Redesigning a minibinder against a cysteine rich repeat protein

The surface to be covered is a long, mostly helical stretch of a cysteine rich repeat protein from Betaproteobacteria. It runs from a largely hydrophobic N-terminal helix, past exposed aromatic rings, to a more polar patch. A 94-residue minibinder lays two helices along it. All structures and mutation effects here come from computer prediction, not measurement.

The target sequence: MKILIYLFLGLGQFVIQTAWANDAACFSIHDPDRKNVCLAMSKKQNSYCYSVKDHDTKNMCLANVMAQQSYCHSIKSHDMKQQCLAQVK

The starting binder: DKDEIIKIYIIIQIILQILMILIKKLVDKIQEIIMQRFNRLNEEQEDDDDDEERDKRQKIVNYIQEKLDKKGQRIALILQEIQIILMFIFLELL

A model of the two together, with the target as the first chain:
């Protein structure tokens, strides 16, 4: 019992620190569109996708974050659209 | 008395862990609200002549987002250091 409680506390610390580290890595990206895609994926927040300027990148971001293939169909580039449809479940 | 010390240690560690989770959730929520406001302003002022203004706002928003992330991470690290210090004190009491 007591040993299991210590293991849960240790696992909780690891999860929290990993979440902060993932976000920090995204903030080091210089390109604003790539930074916003990174933050959207790391935080699971579509608001960062809407800040992306490039139309096809924005829809790819939204499709992945929201897990909706409908956003893939809005992509104009054929190659990017097919990639989106293949990877978004 | 060892049972009482163990109970107090566990309760304090759980409270600290909850505080770290709440700090992360609070920072994420504030950052989400700022991004939603930024996106709404871009929609209201989306004119062909305003791309430079959007880029300036993007730069300011990115700076604010990064500062919030660093402050939240610093607070979380301080709480983690307190947890580690309390662990060493607990080991000395046993």
């Amino acid at each position: 019992m007591k040993i299991l409680i210590y293991l849960f506390l240790g696992l909780g610390q690891f999860v929290i620190q990993t979440a902060w580290a993932n976000d920090a890595a995204c903030f080091s990206i210089h390109d604003p569109d790539r930074k916003n895609v990174c933050l959207a994926m790391s935080k699971k927040q579509n608001s960062y996708c809407y800040s992306v300027k490039d139309h096809d990148t924005k829809n790819m971001c939204l499709a992945n974050v929201m897990a909706q293939q409908s956003y893939c169909h809005s992509i104009k580039s054929h190659d990017m659209k097919q990639q989106c449809l293949a990877q978004v479940k | 008395d060892k049972d009482e010390i163990i109970k107090i240690y566990i309760i304090i560690q759980i409270i600290l862990q909850i505080l770290m989770i709440l700090i992360k959730k609070l920072v994420d929520k504030i950052q989400e609200i700022i991004m939603q406001r930024f996106n709404r302003l871009n929609e209201e002022q989306e004119d062909d002549d305003d791309d430079e203004e959007r880029d300036k706002r993007q730069k300011i928003v990115n700076y604010i987002q990064e500062k919030l992330d660093k402050k939240g991470q610093r607070i979380a690290l301080i709480l983690q250091e307190i947890q580690i210090i309390l662990m060493f004190i607990f080991l000395e009491l046993l």

Mutations are always in the binder, and each mutant is made from the running best, initially the starting design.

Binder Met35 rests against target Tyr48. Does isoleucine in place of Met35 gain or lose affinity? It gains predicted affinity and becomes the running best. Ile35 touches target Ser47 and Ser51 as well as Tyr48, while binder Gln36 gains a hydrogen bond to target Ser47. The branched side chain may seat this version of the binder better.

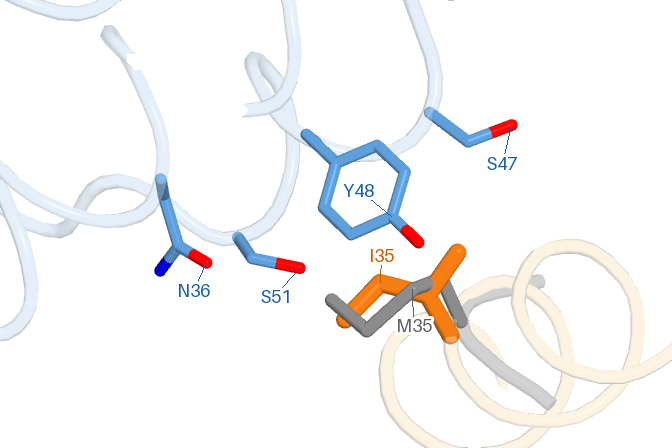
Isoleucine (orange) in place of Met35 (gray), with target Ser47, Tyr48 and Ser51 (blue). Each close-up shows one of several predicted models, with close polar atoms joined by dashes; the text follows the consensus of the predictions, so the two can differ.

Binder Gln31 hydrogen-bonds to target Lys43, and binder Leu77 grazes target Gln17. Does glutamate in place of Gln31, with asparagine in place of Leu77, raise binding? It doesn't; predicted binding is flat, and neither is kept. Glu31 forms a salt bridge with Lys43, and Asn77 has no lasting contact. An exposed salt bridge may be worth little more than the hydrogen bond it replaces.

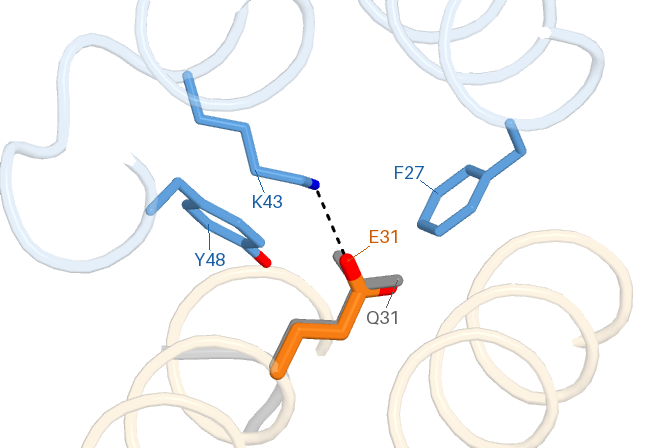
Glutamate in place of Gln31, with target Phe27, Lys43 and Tyr48.

Binder Arg54 hydrogen-bonds to the backbone of target Ser51 and leans on target Lys53; binder Glu66 touches target Phe27. Is a mutant with lysine in place of Arg54 and phenylalanine in place of Glu66 stronger, weaker or unchanged? Weaker, by prediction, so it is dropped. Phe66 still meets Phe27, but Lys54 loses hold of the target, suggesting that charge alone cannot replace arginine's contacts.

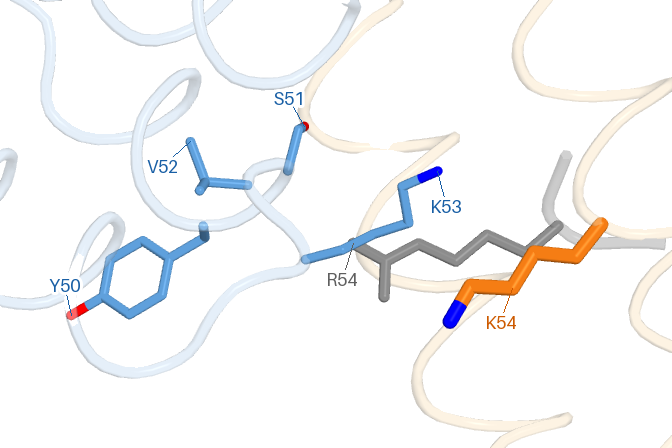
Lysine in place of Arg54, with target Ser51 and Lys53.

Binder Met20 lies against target Ile16, and binder Gly72 just reaches target Trp20. Do leucine in place of Met20 and phenylalanine in place of Gly72 gain or lose affinity? The predicted loss is large, and both are discarded. Both new side chains press on Trp20, while the first binder helix loses contacts with target Ile5, Leu9 and Gly12. Crowding around the tryptophan may lever that helix away.

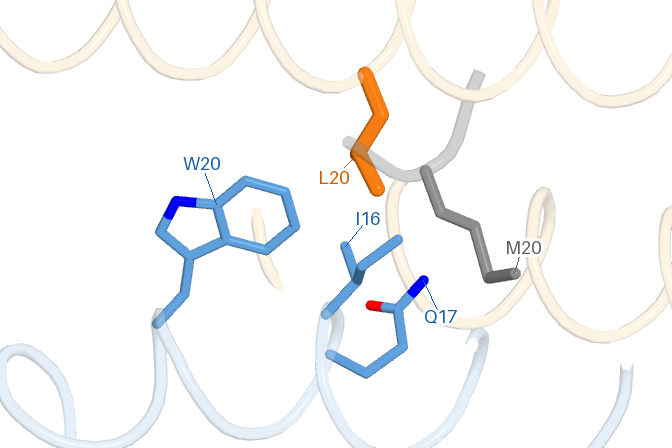
Leucine in place of Met20, with target Ile16, Gln17 and Trp20.

Binder Gln65 and Gln73 cover target Phe27 and Trp20, respectively. Does alanine in place of Gln65, with methionine in place of Gln73, raise binding? No, predicted binding falls, and the running best stands. Both ring contacts persist, though binder Ile10 loses target Ile5. The local contacts do not explain the decline.

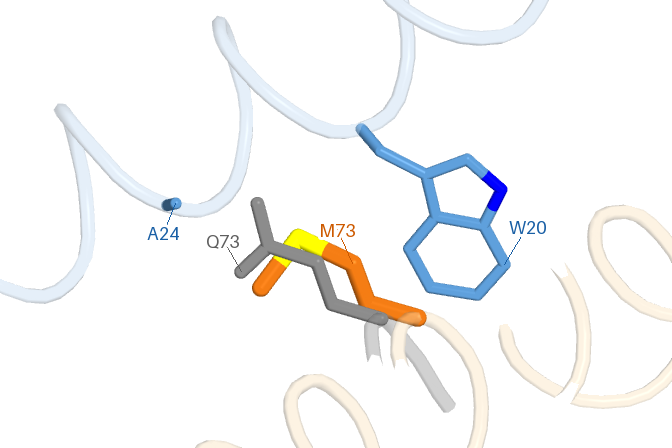
Methionine in place of Gln73, with target Trp20 and Ala24.

Binder Lys7 has no stable partner on the target, while binder Met20 touches target Ile16. Do aspartate in place of Lys7 and serine in place of Met20 give a stronger binder, a weaker one or no change? A stronger predicted binder, and both carry forward. Ser20 still touches Ile16, Asp7 brushes target Lys2, and binder Ile6 and Ile10 gain contacts with target Lys2 and Tyr6, respectively. Reversing the charge near Lys2 and trimming bulk could each help the helices close together.

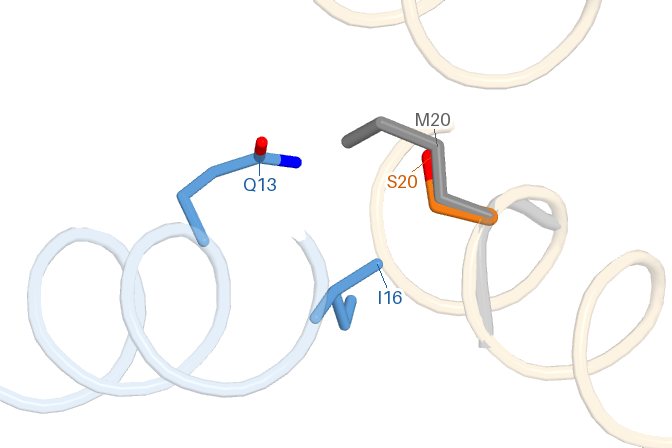
Serine in place of Met20, with target Gln13 and Ile16.

Binder Ile6 and Ile10 now both touch target Lys2, and Ile10 also meets target Tyr6. Do glutamate in place of Ile6 and leucine in place of Ile10 gain or lose affinity? They gain computed affinity, giving a new running best. Glu6 forms a salt bridge with Lys2 and a hydrogen bond with Tyr6, while Leu10 adds target Ile5 to its contacts. Charge pairing and hydrophobic fit plausibly both contribute.

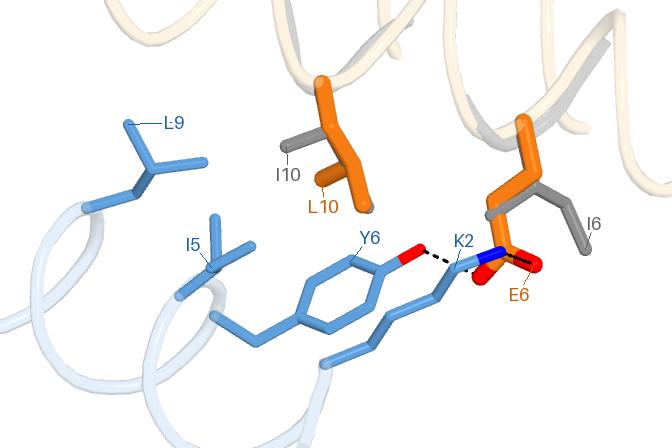
Glutamate in place of Ile6 and leucine in place of Ile10, with target Lys2, Ile5 and Tyr6.

Binder Gln17 nestles against target Phe8, Leu9 and Gly12, hydrogen-bonding to the backbone of the first two and to target Gln13. Does tryptophan in place of Gln17 raise binding? It lowers predicted binding and is rejected. Trp17 keeps the packing but none of those hydrogen bonds, and binder Leu10 and Ile14 lose target Ile5. The backbone exposed beside the glycine seems to suit a slim polar partner.

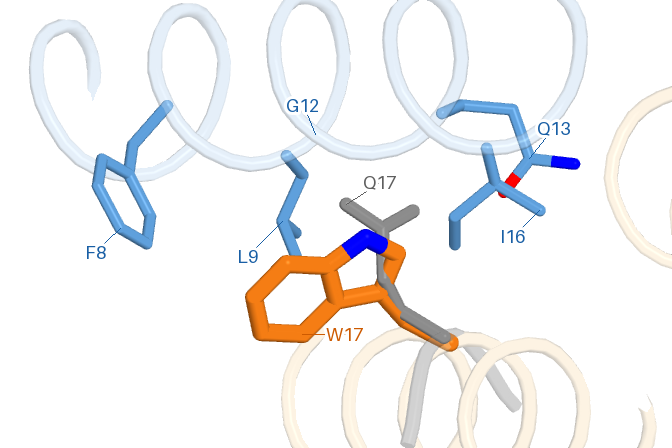
Tryptophan in place of binder Gln17, with target Phe8, Leu9, Gly12 and Gln13.

Binder Lys24 lies across target Ala19 and Trp20 and pairs with target Asp23; binder Gln80 touches target Gln17. Is a mutant with tryptophan in place of Lys24 and serine in place of Gln80 stronger, weaker or unchanged? Far weaker, as modelled, and it is dropped. Trp24 keeps the packing without the salt bridge, Ser80 hardly reaches the target, and binder Glu6 loses its bond to target Tyr6. The missing charge pair is a likely cause, though it is not isolated.

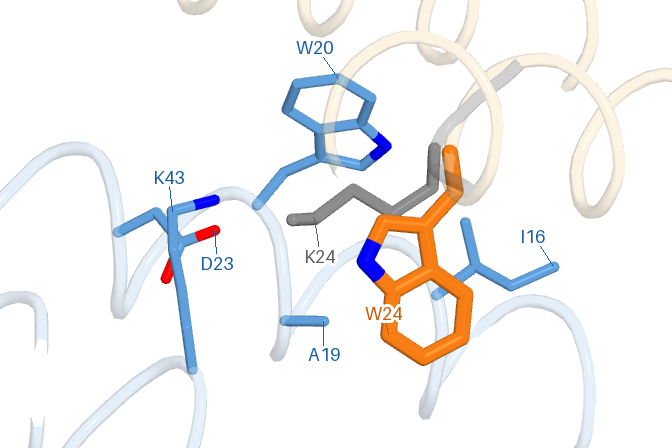
Tryptophan in place of Lys24, with target Ala19, Trp20 and Asp23.

Binder Asp28 forms a salt bridge with target Lys43, close to the like charge of target Asp23. Does glutamate in place of Asp28 gain or lose affinity? It loses predicted affinity, so aspartate stays. Glu28 has the same charged neighbors, but binder Glu32 loses target Gln45. The longer side chain may fit this cluster less well.

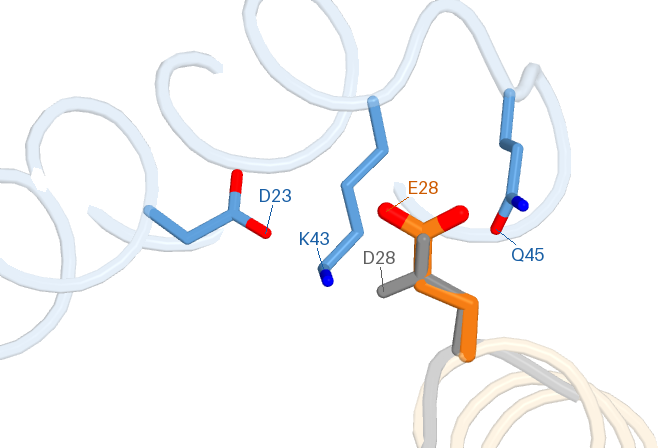
Glutamate in place of Asp28, with target Asp23, Lys43 and Gln45.

Binder Ile35 touches target Ser47, Tyr48 and Ser51. Does alanine in place of Ile35 raise binding? Predicted binding stays level, and isoleucine remains. Ala35 touches only Tyr48, while binder Asp51 gains a salt bridge with target Lys53. Either that compensates, or isoleucine's wider contact matters little in this background.

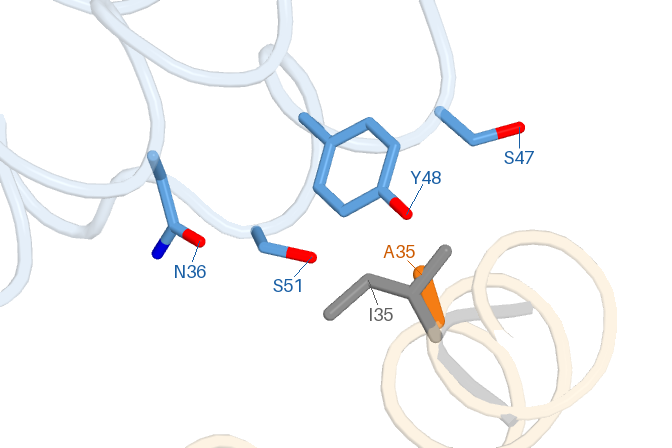
Alanine in place of Ile35, with target Ser47, Tyr48 and Ser51.

Binder Gln36 hydrogen-bonds to target Ser47. Does arginine in place of Gln36 make the binder stronger, weaker or no different? No different in the prediction, so it is not adopted. Arg36 also bonds to Ser47, and its charge finds no partner.

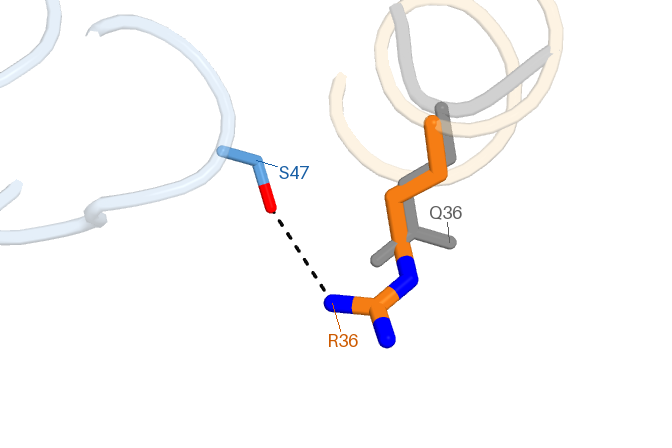
Arginine in place of Gln36, with target Ser47.

Binder Gln80 rests on target Gln17. Does phenylalanine in place of Gln80 gain or lose affinity? Neither; computed affinity is conserved, and glutamine stays. Phe80 lies against target Gln13 instead, apparently an even trade.

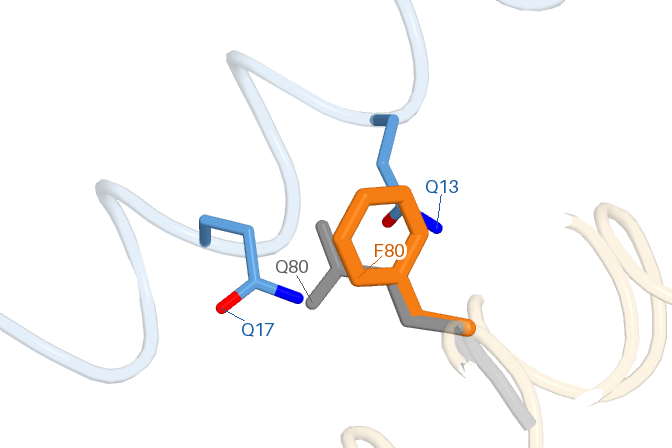
Phenylalanine in place of Gln80, with target Gln13 and Gln17.

Binder Glu6 bonds to target Lys2 and Tyr6, and binder Arg54 engages target Ser51 and Lys53. Does glutamine in place of Glu6, with tryptophan in place of Arg54, raise binding? No, modelled binding drops, and neither is kept. Gln6 only skims Lys2, and Trp54 touches Lys53 without bonding to the Ser51 backbone. Lost polar bonds at either end of the interface could be responsible.

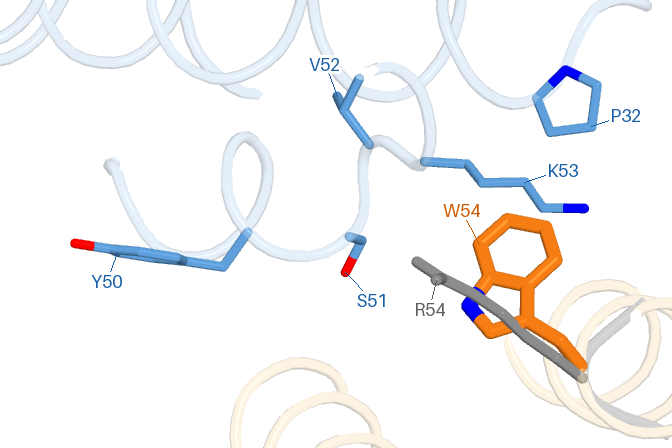
Tryptophan in place of Arg54, with target Ser51 and Lys53.

Binder Asp51 grazes target Lys53, and binder Asn62 just reaches target Pro32 and Lys35. Do serine in place of Asp51 and glutamine in place of Asn62 strengthen binding, weaken it or leave it alone? No change is predicted, and the running best holds. The serine loses touch, while Gln62 packs against both its neighbors and hydrogen-bonds to the Pro32 backbone and target Asn36. These bonds may only repay the cost of displacing water.

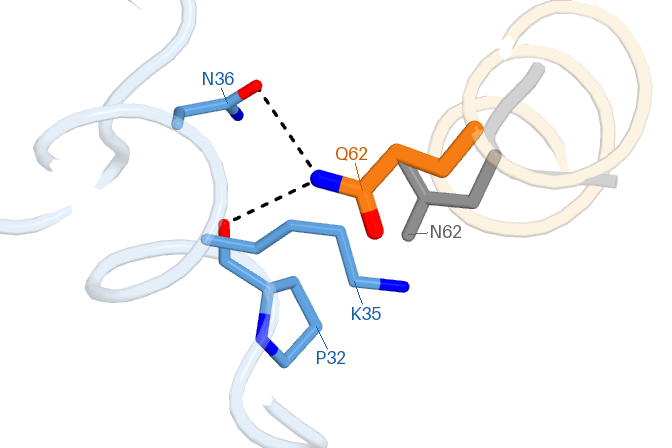
Glutamine in place of Asn62, with target Pro32, Lys35 and Asn36.

Binder Gln36 still bonds to target Ser47. Does phenylalanine in place of Gln36 gain or lose affinity? Predicted affinity is about the same, and the mutant is set aside. Phe36 makes no lasting contact, so the hydrogen bond appears dispensable.

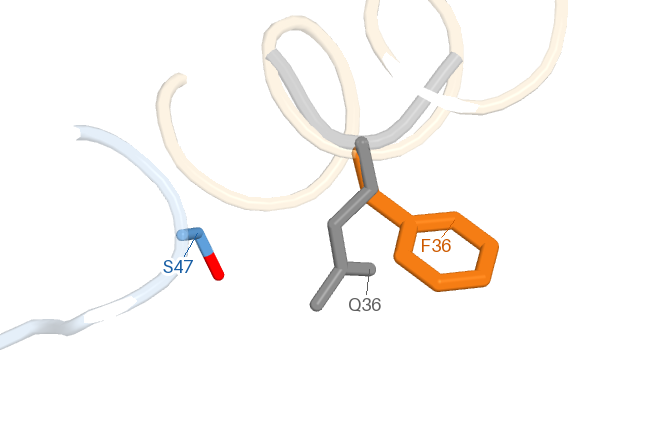
Phenylalanine in place of Gln36, with target Ser47.

Binder Ile35 spans target Ser47, Tyr48 and Ser51, while binder Asn62 skims target Pro32 and Lys35. Does methionine in place of both raise binding? It doesn't; computed binding is flat, and neither carries forward. Met35 keeps only Tyr48, and Met62 settles against Lys35 and Tyr48, possibly offsetting the reversal of the first mutation.

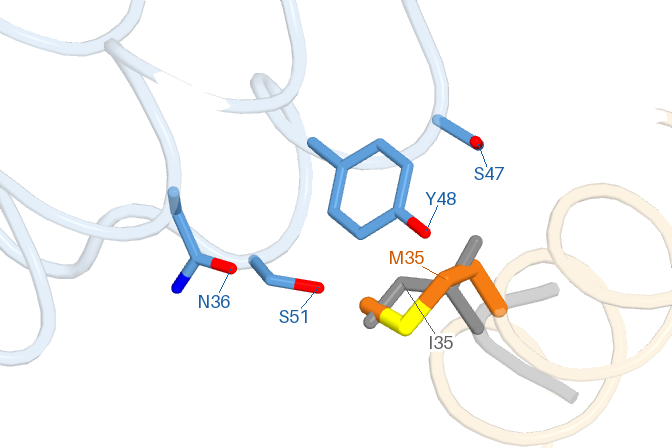
Methionine in place of Ile35, with target Ser47, Tyr48 and Ser51.

Binder Glu32 touches target Gln45. Is the mutant with aspartate in place of Glu32 stronger, weaker or unchanged? Unchanged, by prediction, so glutamate stays. Asp32 keeps that contact and hydrogen-bonds to target Ser47 as binder Gln36 lets go of it, probably a neutral exchange.

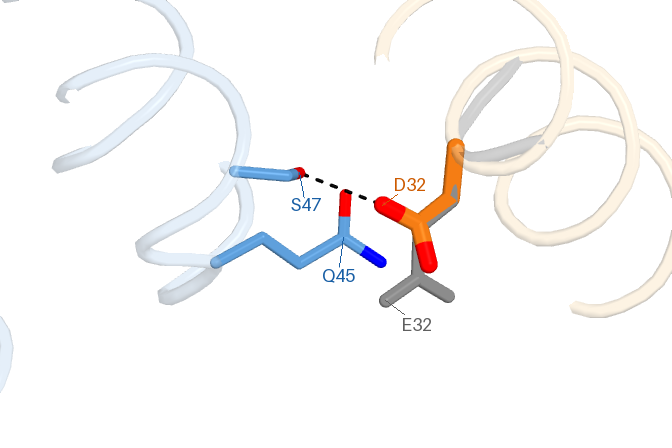
Aspartate in place of Glu32, with target Gln45 and Ser47.

The overall best is the seventh mutant, carrying Glu6, Asp7, Leu10, Ser20 and Ile35. It is predicted to bind far better than the starting design, with a confidently modelled interface.

Its sequence: DKDEIEDIYLIIQIILQILSILIKKLVDKIQEIIIQRFNRLNEEQEDDDDDEERDKRQKIVNYIQEKLDKKGQRIALILQEIQIILMFIFLELL

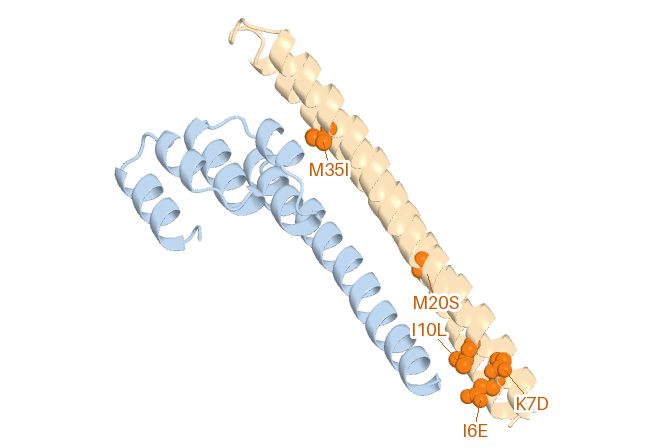
The final complex, with the target pale blue, the binder pale orange and the changed side chains as orange spheres.

Along the target's N-terminal helix, the predictions favor acidic binder residues at 6 and 7, both finally paired with target Lys2, leucine at 10 against target Ile5 and Tyr6, and a small residue at 20. These arrive in pairs, so their individual shares are unknown. Binder position 17 favors a glutamine that can hydrogen-bond to the target backbone.

Farther along, the predictions favor keeping binder Lys24 opposite target Asp23, the short binder Asp28 opposite target Lys43, and binder Arg54 at the backbone of target Ser51. Isoleucine at binder position 35 helps early, though alanine later does about as well, and positions 31, 32, 36, 62 and 80 tolerate some change without predicted gain. The predictions argue against added bulk around target Trp20, against replacing binder Gln65 and Gln73 together with nonpolar residues, and against trading the polar bonds at binder positions 17, 24 and 54 for large aromatic rings.